Interviewer: How does a small helical binder cover exposed, greasy side chains while also accommodating the histidines and positive charges beside them? That is the problem at this site on a Rieske domain-containing protein.

The target sequence is: MEFTKVAEKNELLPNTMKMVVVGGKEVLISNVGGEFFAIANKCTHLGGSLAKGSLEGGIVTCPRHHAQFDAKTGQAVAEAKLGFIKMKVKDEPSYEVKVEGDSILVGMNE

The starting minibinder is: SKREVLARFRRVRRGVTRRKLRAALRAYARQTSGMVAEVMNVIANNVGNAKNRAQLLDLVDIAIEIARRDIAADEQ

A model of the two together, with the target as the first chain:
């Protein structure tokens, strides 16, 4: 597993998130209560950038169809809504995060 | 083709019925695979549960957006 620096700690304020590219893949990094996490940025439901959604209480809400994911684990935590219809949503992949000094690093699993 | 079914969704929107919408959704699902096909079929299975025209139109608009994005993904 190779770790890649993706940001510095001061670039990612508590309870915010941003998209970074690691090995050609979009990764959502988040600061949840002072801890850093990484999941895939592309919403598993029907696409969309999770970074353009919202983060509240450790839950990422996709801006398109409001699928929700745990920012720490990528687990889908609510059904997607298609109008009045509720549909189960697949989990997002999650990645290991290290903090070395002021650097945030993400590891991509094989 | 996916473009023909997208045009069909737009026509269905003008005079939406449960039968017309369900048929268009199934037609799109046959033109694709994976999550897009699954979502189109989930919507089709639930068209009968719509309580009014507004709910049906909401589903048509959702289908149009899904189809537009699916077609755009094919053409990148």
């Amino acid at each position: 597993m190779e770790f890649t620096k993706v940001a510095e700690k001061n670039e990612l304020l508590p309870n915010t998130m941003k998209m970074v590219v690691v090995g050609g893949k979009e990764v959502l990094i988040s600061n949840v209560g002072g801890e850093f996490f990484a999941i895939a940025n592309k919403c598993t439901h029907l696409g969309g950038s999770l970074a353009k959604g919202s983060l509240e209480g450790g839950i990422v809400t996709c801006p398109r169809h409001h699928a929700q994911f745990d920012a720490k684990t990528g687990q889908a935590v609510a059904e997607a809504k298609l109008g009045f219809i509720k549909m189960k949503v697949k989990d997002e992949p999650s990645y290991e995060v290290k903090v070395e000094g002021d650097s945030i690093l993400v590891g991509m699993n094989e | 083709s996916k473009r023909e079914v997208l045009a069909r969704f737009r026509r269905v929107r003008r005079g939406v019925t449960r039968r017309k919408l369900r048929a268009a959704l199934r037609a799109y699902a046959r033109q694709t695979s994976g999550m897009v096909a699954e979502v189109m079929n989930v919507i089709a299975n639930n068209v009968g549960n719509a309580k009014n025209r507004a709910q049906l139109l909401d589903l048509v608009d959702i289908a149009i957006e899904i189809a537009r994005r699916d077609i755009a993904a094919d053409e990148q």

Designer: Binder helices 3 and 4 lie against the target's Leu82, Ile85 and Met87 on strands, and its His45, Leu46 and Phe84 in loops. Every structure and outcome here comes from computation, with no assay behind it. Each variant is compared with the working design, the best so far.

Interviewer: What does L59F, in helix 4, do?

Designer: Predicted affinity falls. Leu59 rests against the target's Phe84 and Ile85, but with phenylalanine the model cannot place the binder reliably. The rigid ring may fit poorly there.

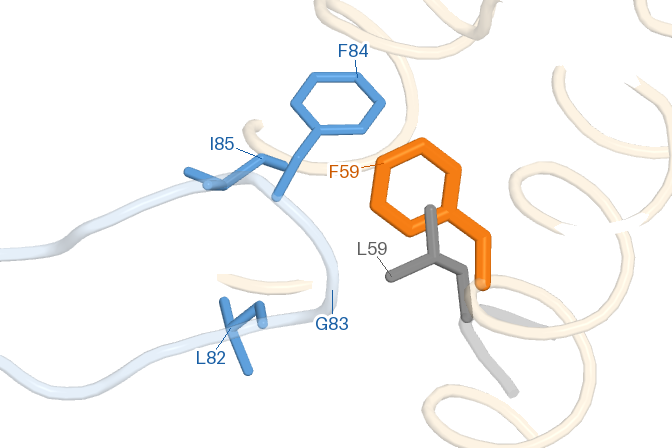
L59F beside target Leu82, Gly83, Phe84 and Ile85, with the old side chain gray, the new one orange and target residues blue. These views use one predicted model apiece and draw its polar contacts as dashes; the discussion ignores those that don't recur across predictions.

Interviewer: And E38W, in helix 3?

Designer: That variant is less likely to bind, by the model. Glu38 only grazes the target's Met87, and tryptophan leaves no dependable pose, so the cause is unclear.

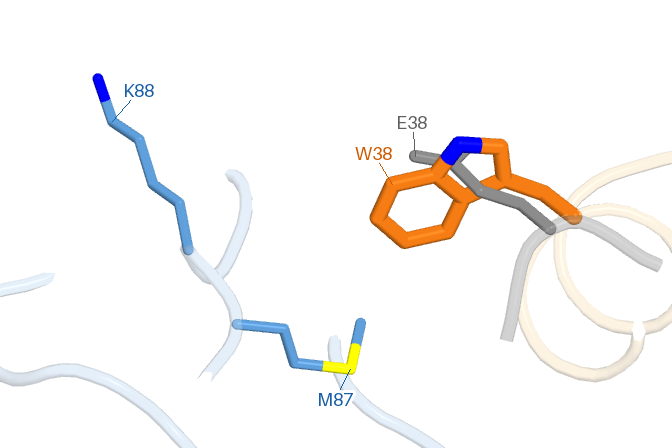
E38W near target Met87 and Lys88.

Interviewer: What about V42T/I62L, one mutation in each helix?

Designer: Predicted affinity holds steady. Thr42 meets the target's Met87 as valine does, and Leu62 takes over isoleucine's contact with target Leu82, although binder Ile43 loses that same partner. Similar sizes seem tolerated, but neither mutation is kept.

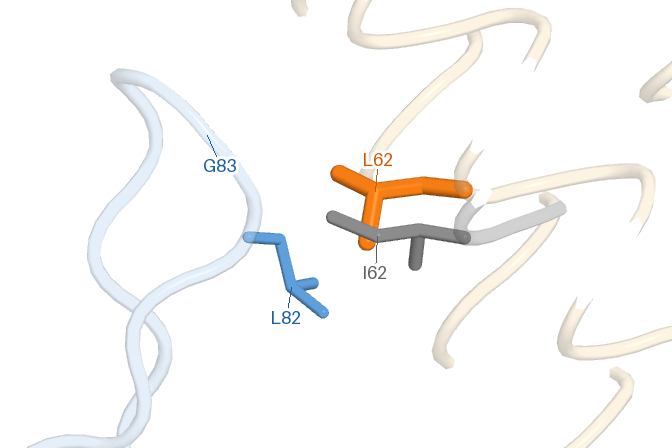
I62L beside target Leu82 and Gly83.

Interviewer: How does Q55E fare in helix 4?

Designer: The model sees no real difference. Glutamate leans on the target's Phe84 just as glutamine does, so the added charge appears to matter little.

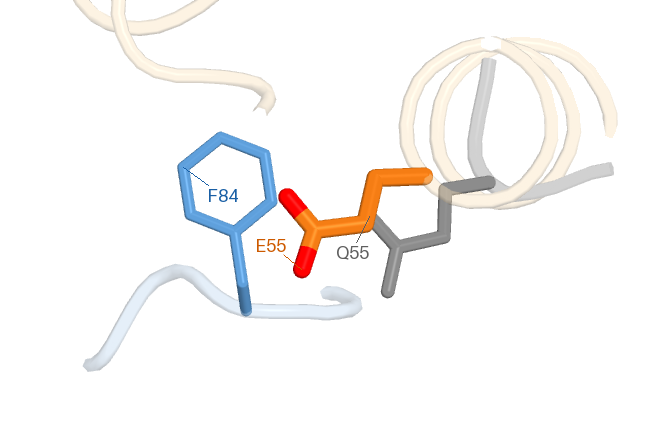
Q55E beside target Phe84.

Interviewer: And D58S, a turn further along?

Designer: Binding is predicted to be about the same. Asp58 has no consistent partner on the target, and serine merely brushes its Gly83.

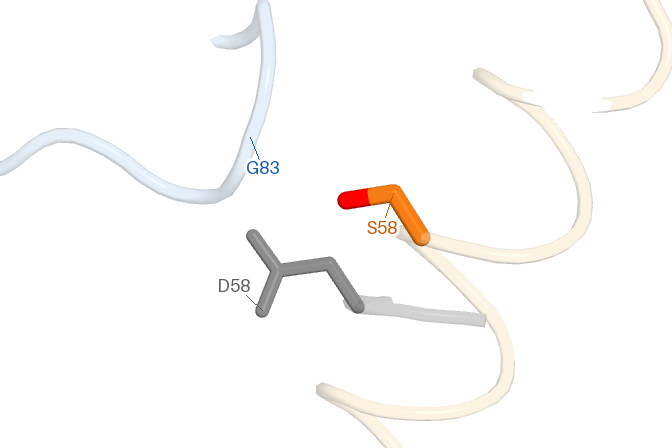
D58S near target Gly83.

Interviewer: What happens with Q55N?

Designer: Predicted affinity stays level. The shorter amide still reaches the target's Phe84, suggesting some latitude in length. The starting sequence remains the working design.

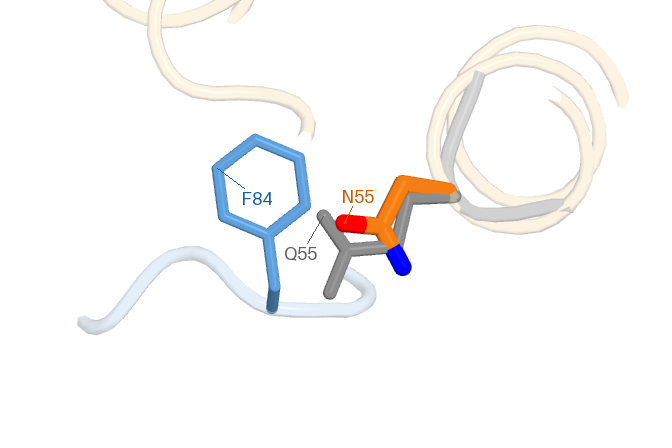
Q55N beside target Phe84, with the old binder overlaid on the new pose.

Interviewer: What does R69E do in helix 4?

Designer: Predicted affinity rises. Arg69 sits at the fringe of the target's Arg64, positive beside positive. Glu69 forms a salt bridge with that arginine and a hydrogen bond to target His65. Removing the like charge plausibly helps, as may the new bonds. R69E enters the working design.

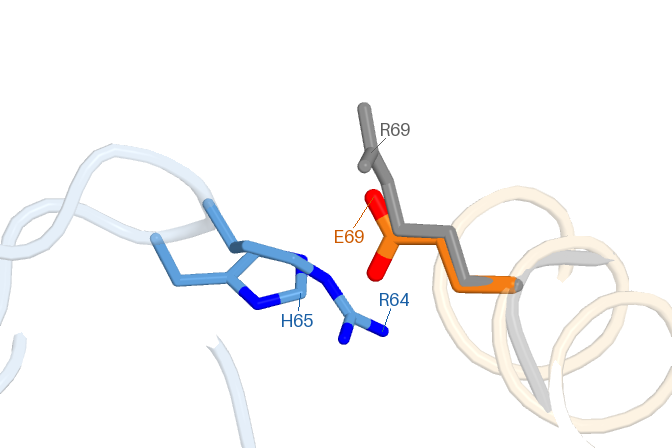
R69E with target Arg64 and His65, the old binder overlaid on the new pose.

Interviewer: And N49G, in helix 3?

Designer: The modelled outcome is essentially unchanged. Asn49 lies against the target's Phe84, while glycine hardly reaches it, so that side-chain contact looks dispensable.

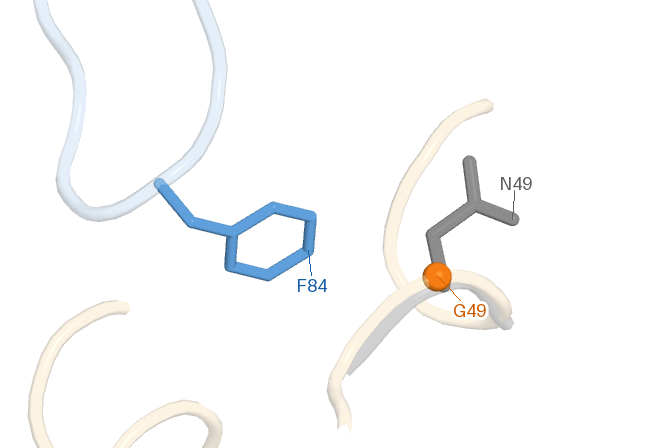
N49G near target Phe84.

Interviewer: What about D58N?

Designer: It is about as likely to bind, by the model. Asparagine gains a glancing contact with the target's Gly83, while binder Glu69 loses its hydrogen bond to target His65. Neither mutation is kept from these two variants.

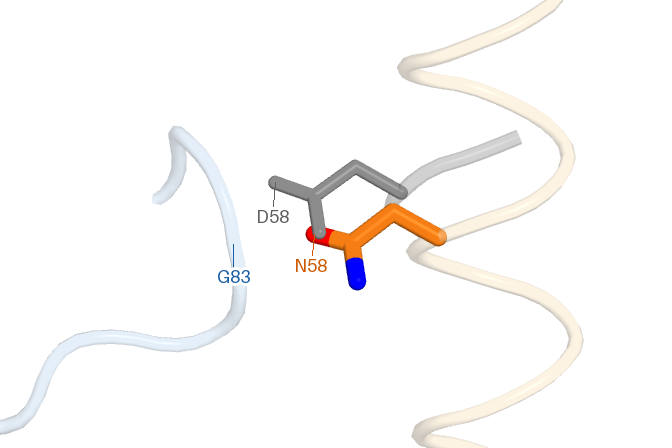
D58N near target Gly83.

Interviewer: How does M35W/D58T turn out?

Designer: Predicted affinity drops. Met35, in helix 3, contacts the target's His45 and Lys90. Tryptophan keeps both, adds target Thr44 and Met87, and hydrogen-bonds to the backbone of Thr44 and His45. Thr58 just skims target Gly83. However, binder Val39 loses target Leu82. The large ring may disturb neighbouring packing, though the two mutations cannot be separated.

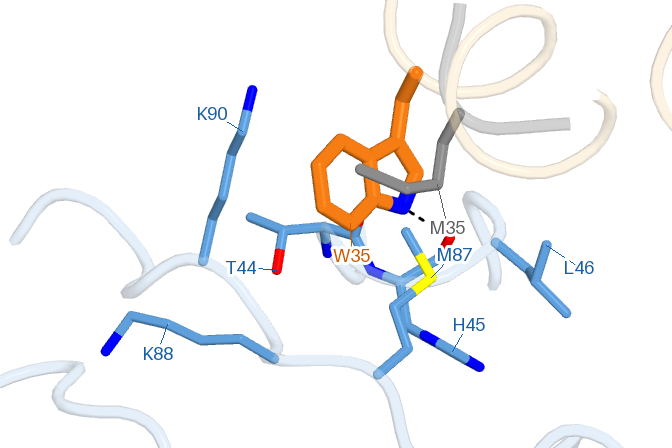
M35W among target Thr44, His45, Leu46, Met87, Lys88 and Lys90.

Interviewer: And A50M, in the loop between helices 3 and 4?

Designer: Here predicted affinity falls sharply. Ala50 nestles against the target's Phe84, and with methionine no trustworthy pose emerges. There may be too little room for a long side chain.

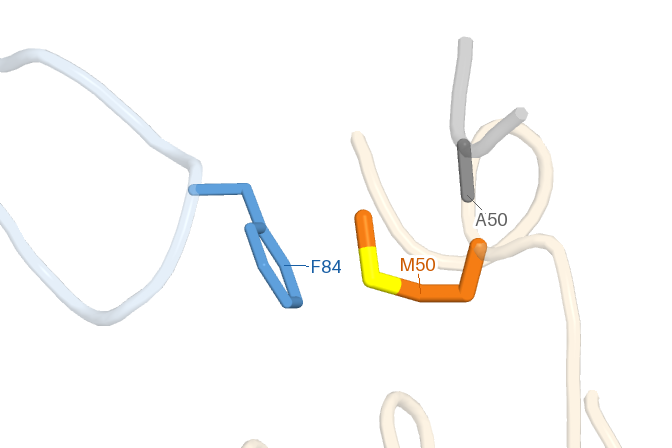
A50M beside target Phe84.

Interviewer: What does A50L give?

Designer: It is far less likely to bind, by the model, which again cannot settle on a placement. Leucine is chemically suited to the target's Phe84, so size is the likelier obstacle. Ala50 stays.

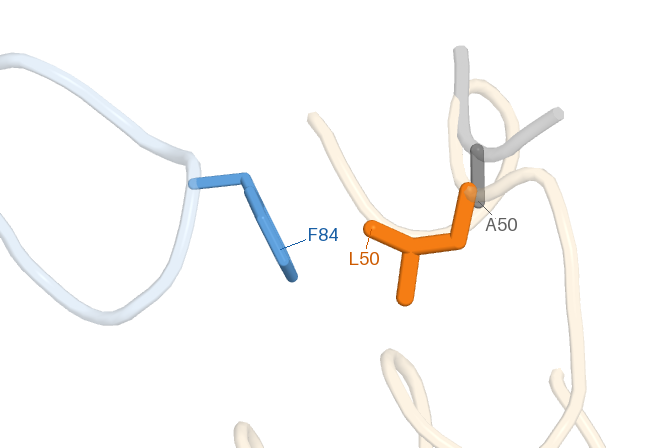
A50L beside target Phe84.

Interviewer: What about M35S/A50V?

Designer: Predicted affinity is about even with the working design. Val50 preserves the contact with target Phe84, consistent with room for a compact residue. Ser35 trades methionine's packing for a hydrogen bond to the backbone of target His45, and binder Glu69 loses its salt bridge. Gains and losses could be cancelling, and the pair is not kept.

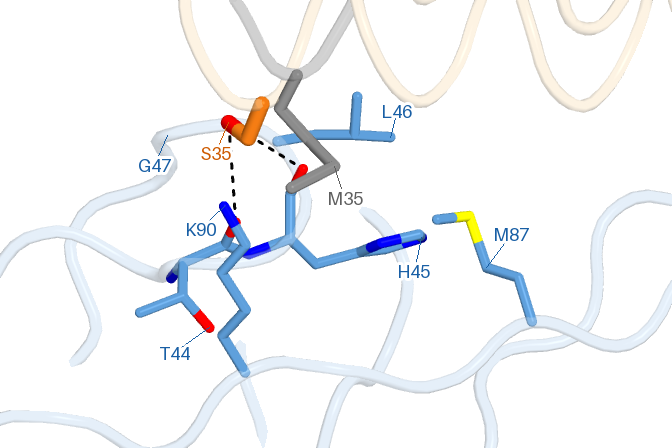
M35S near target Thr44, His45, Leu46, Gly47, Met87 and Lys90.

Interviewer: And M35R/E69H?

Designer: This variant is more likely to bind, by the model. Where methionine offers only packing, Arg35 hydrogen-bonds to the backbone of target His45 and Lys88 while lying along His45 and Leu46. Arginine's long chain and multiple donors suit exposed backbone carbonyls.

His69 touches and hydrogen-bonds to the target's Arg64, while binder Glu65 takes over Glu69's salt bridge to Arg64 and its hydrogen bond to target His65. Credit cannot be divided between the mutations, and both join the working design.

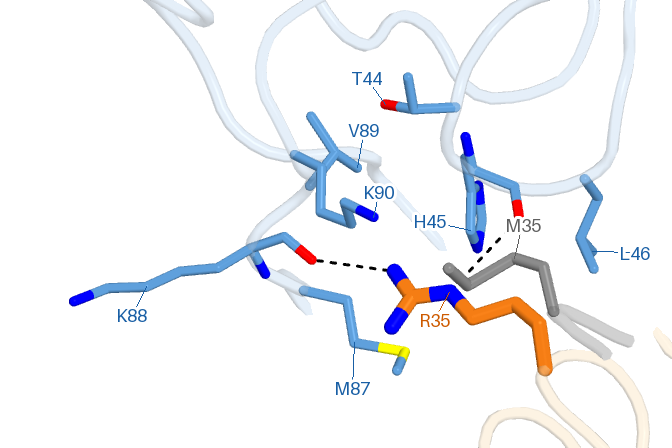
M35R among target Thr44, His45, Leu46, Met87, Lys88, Val89 and Lys90.

Interviewer: What comes of V39T, in helix 3?

Designer: Predicted affinity rises substantially. Threonine has nearly valine's shape and retains its contacts with the target's Leu46, Leu82 and Met87, while adding a hydrogen bond to target His45. That bond probably explains the gain, even though binder Arg35 slips off Leu46 and binder His69 loses its hydrogen bond to target Arg64. V39T is carried forward.

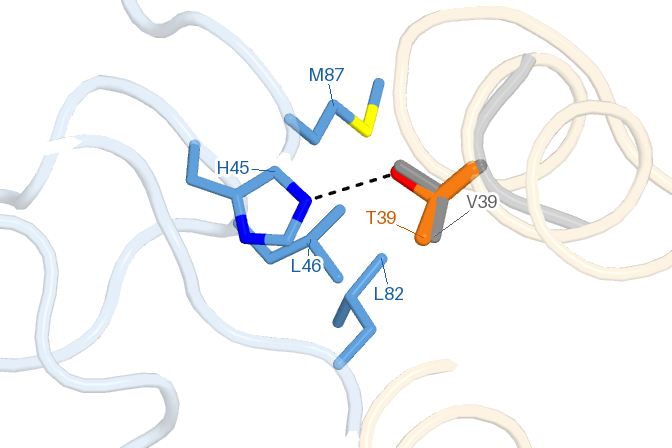
V39T among target His45, Leu46, Leu82 and Met87.

Interviewer: How about N49Q/E65A?

Designer: The model makes it much less likely to bind. Gln49 still meets the target's Phe84, but Ala65 gives up glutamate's bonds to target Arg64 and His65. Binder Thr39 also loses its hydrogen bond, Val36 loses target Leu46, and Ile66 loses target His65, although Arg35 gains a backbone bond to target Thr44. Since position 49 tolerates glycine, I suspect E65A, but it is not isolated.

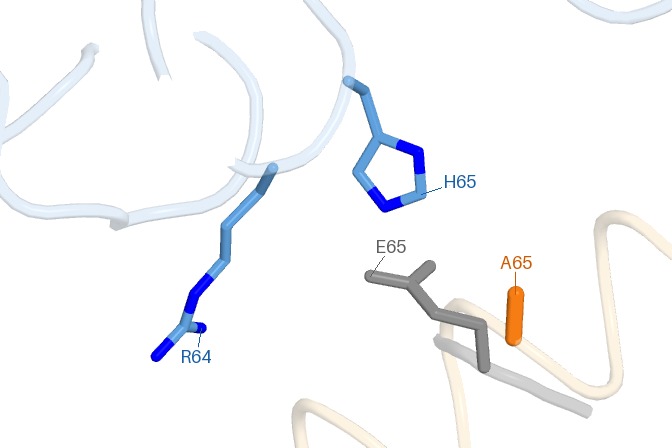
E65A near target Arg64 and His65.

Interviewer: And N46F, in helix 3?

Designer: There is a large fall in predicted affinity. Phenylalanine contacts the target's Ile85 just as asparagine does, and binder Arg35 gains a backbone bond to target Thr44. These contacts do not explain the loss.

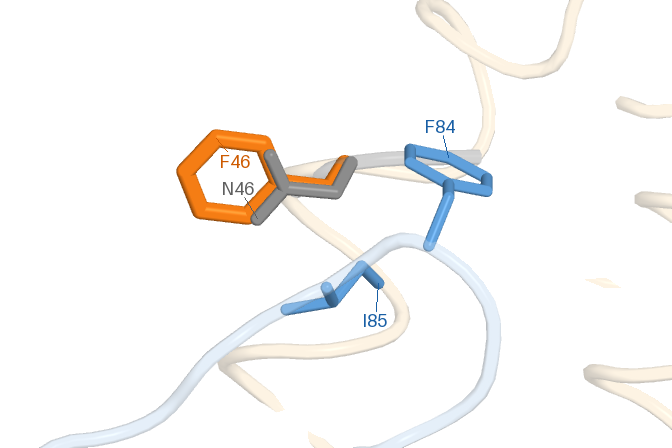
N46F beside target Phe84 and Ile85.

Interviewer: What does R35A/H69D do?

Designer: Predicted affinity goes down steeply. Ala35 loses arginine's backbone hydrogen bonds and only grazes the target's His45 and Leu46. Asp69 replaces histidine's packing against target Arg64 with a salt bridge, while binder Ile66 loses target His65. The bridge does not rescue the pair. Losing Arg35 is a plausible cause, though aspartate may contribute.

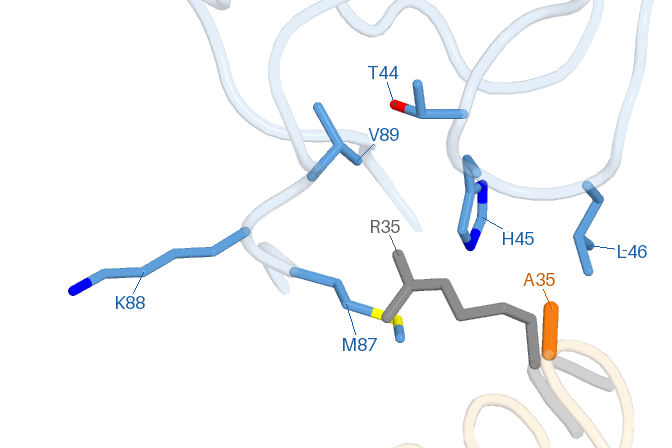
R35A near target Thr44, His45, Leu46, Met87, Lys88 and Val89.

Interviewer: Which design comes out best overall?

Designer: The one carrying M35R/V39T/R69H relative to the start. By the model, it is far more likely to bind than the starting design, and its interface is confidently predicted.

Its sequence is: SKREVLARFRRVRRGVTRRKLRAALRAYARQTSGRVAETMNVIANNVGNAKNRAQLLDLVDIAIEIARHDIAADEQ

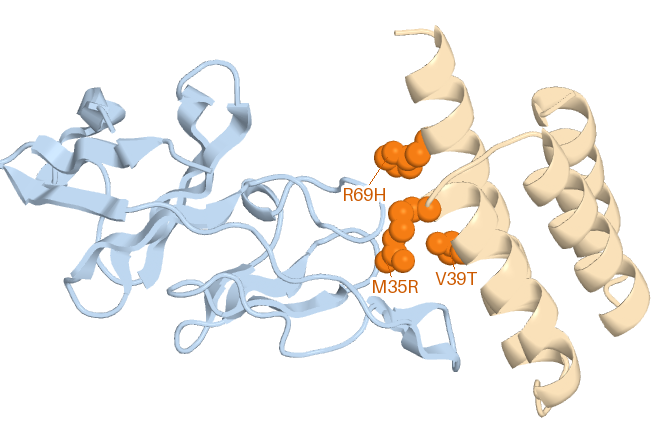
The whole final complex, with the target pale blue, the binder pale orange and side chains that differ from the start as orange spheres.

Interviewer: So what does this target want from a binder?

Designer: The predictions favor close, modestly sized packing bordered by well-placed polar groups. Binder Val36, Val42, Ile43, Leu59, Ile62 and Ile66 cover the target's Leu46, Leu82, Phe84, Ile85 and Met87. The clearest single gain is binder Thr39, which fits that hydrophobic surface while hydrogen-bonding to target His45.

Around it, they favor a long donor such as arginine at binder position 35 for the target backbone, and glutamate at binder position 65 for target Arg64 and His65, though both conclusions rest on paired mutations. Binder position 69 does better with glutamate, or histidine alongside Arg35, than with arginine facing the target's arginine.

Binder positions 49, 55 and 58 appear to offer some freedom, while position 50 should stay compact. The predictions argue against leucine or methionine there, and against the large aromatic rings tried at binder positions 38, 46 and 59.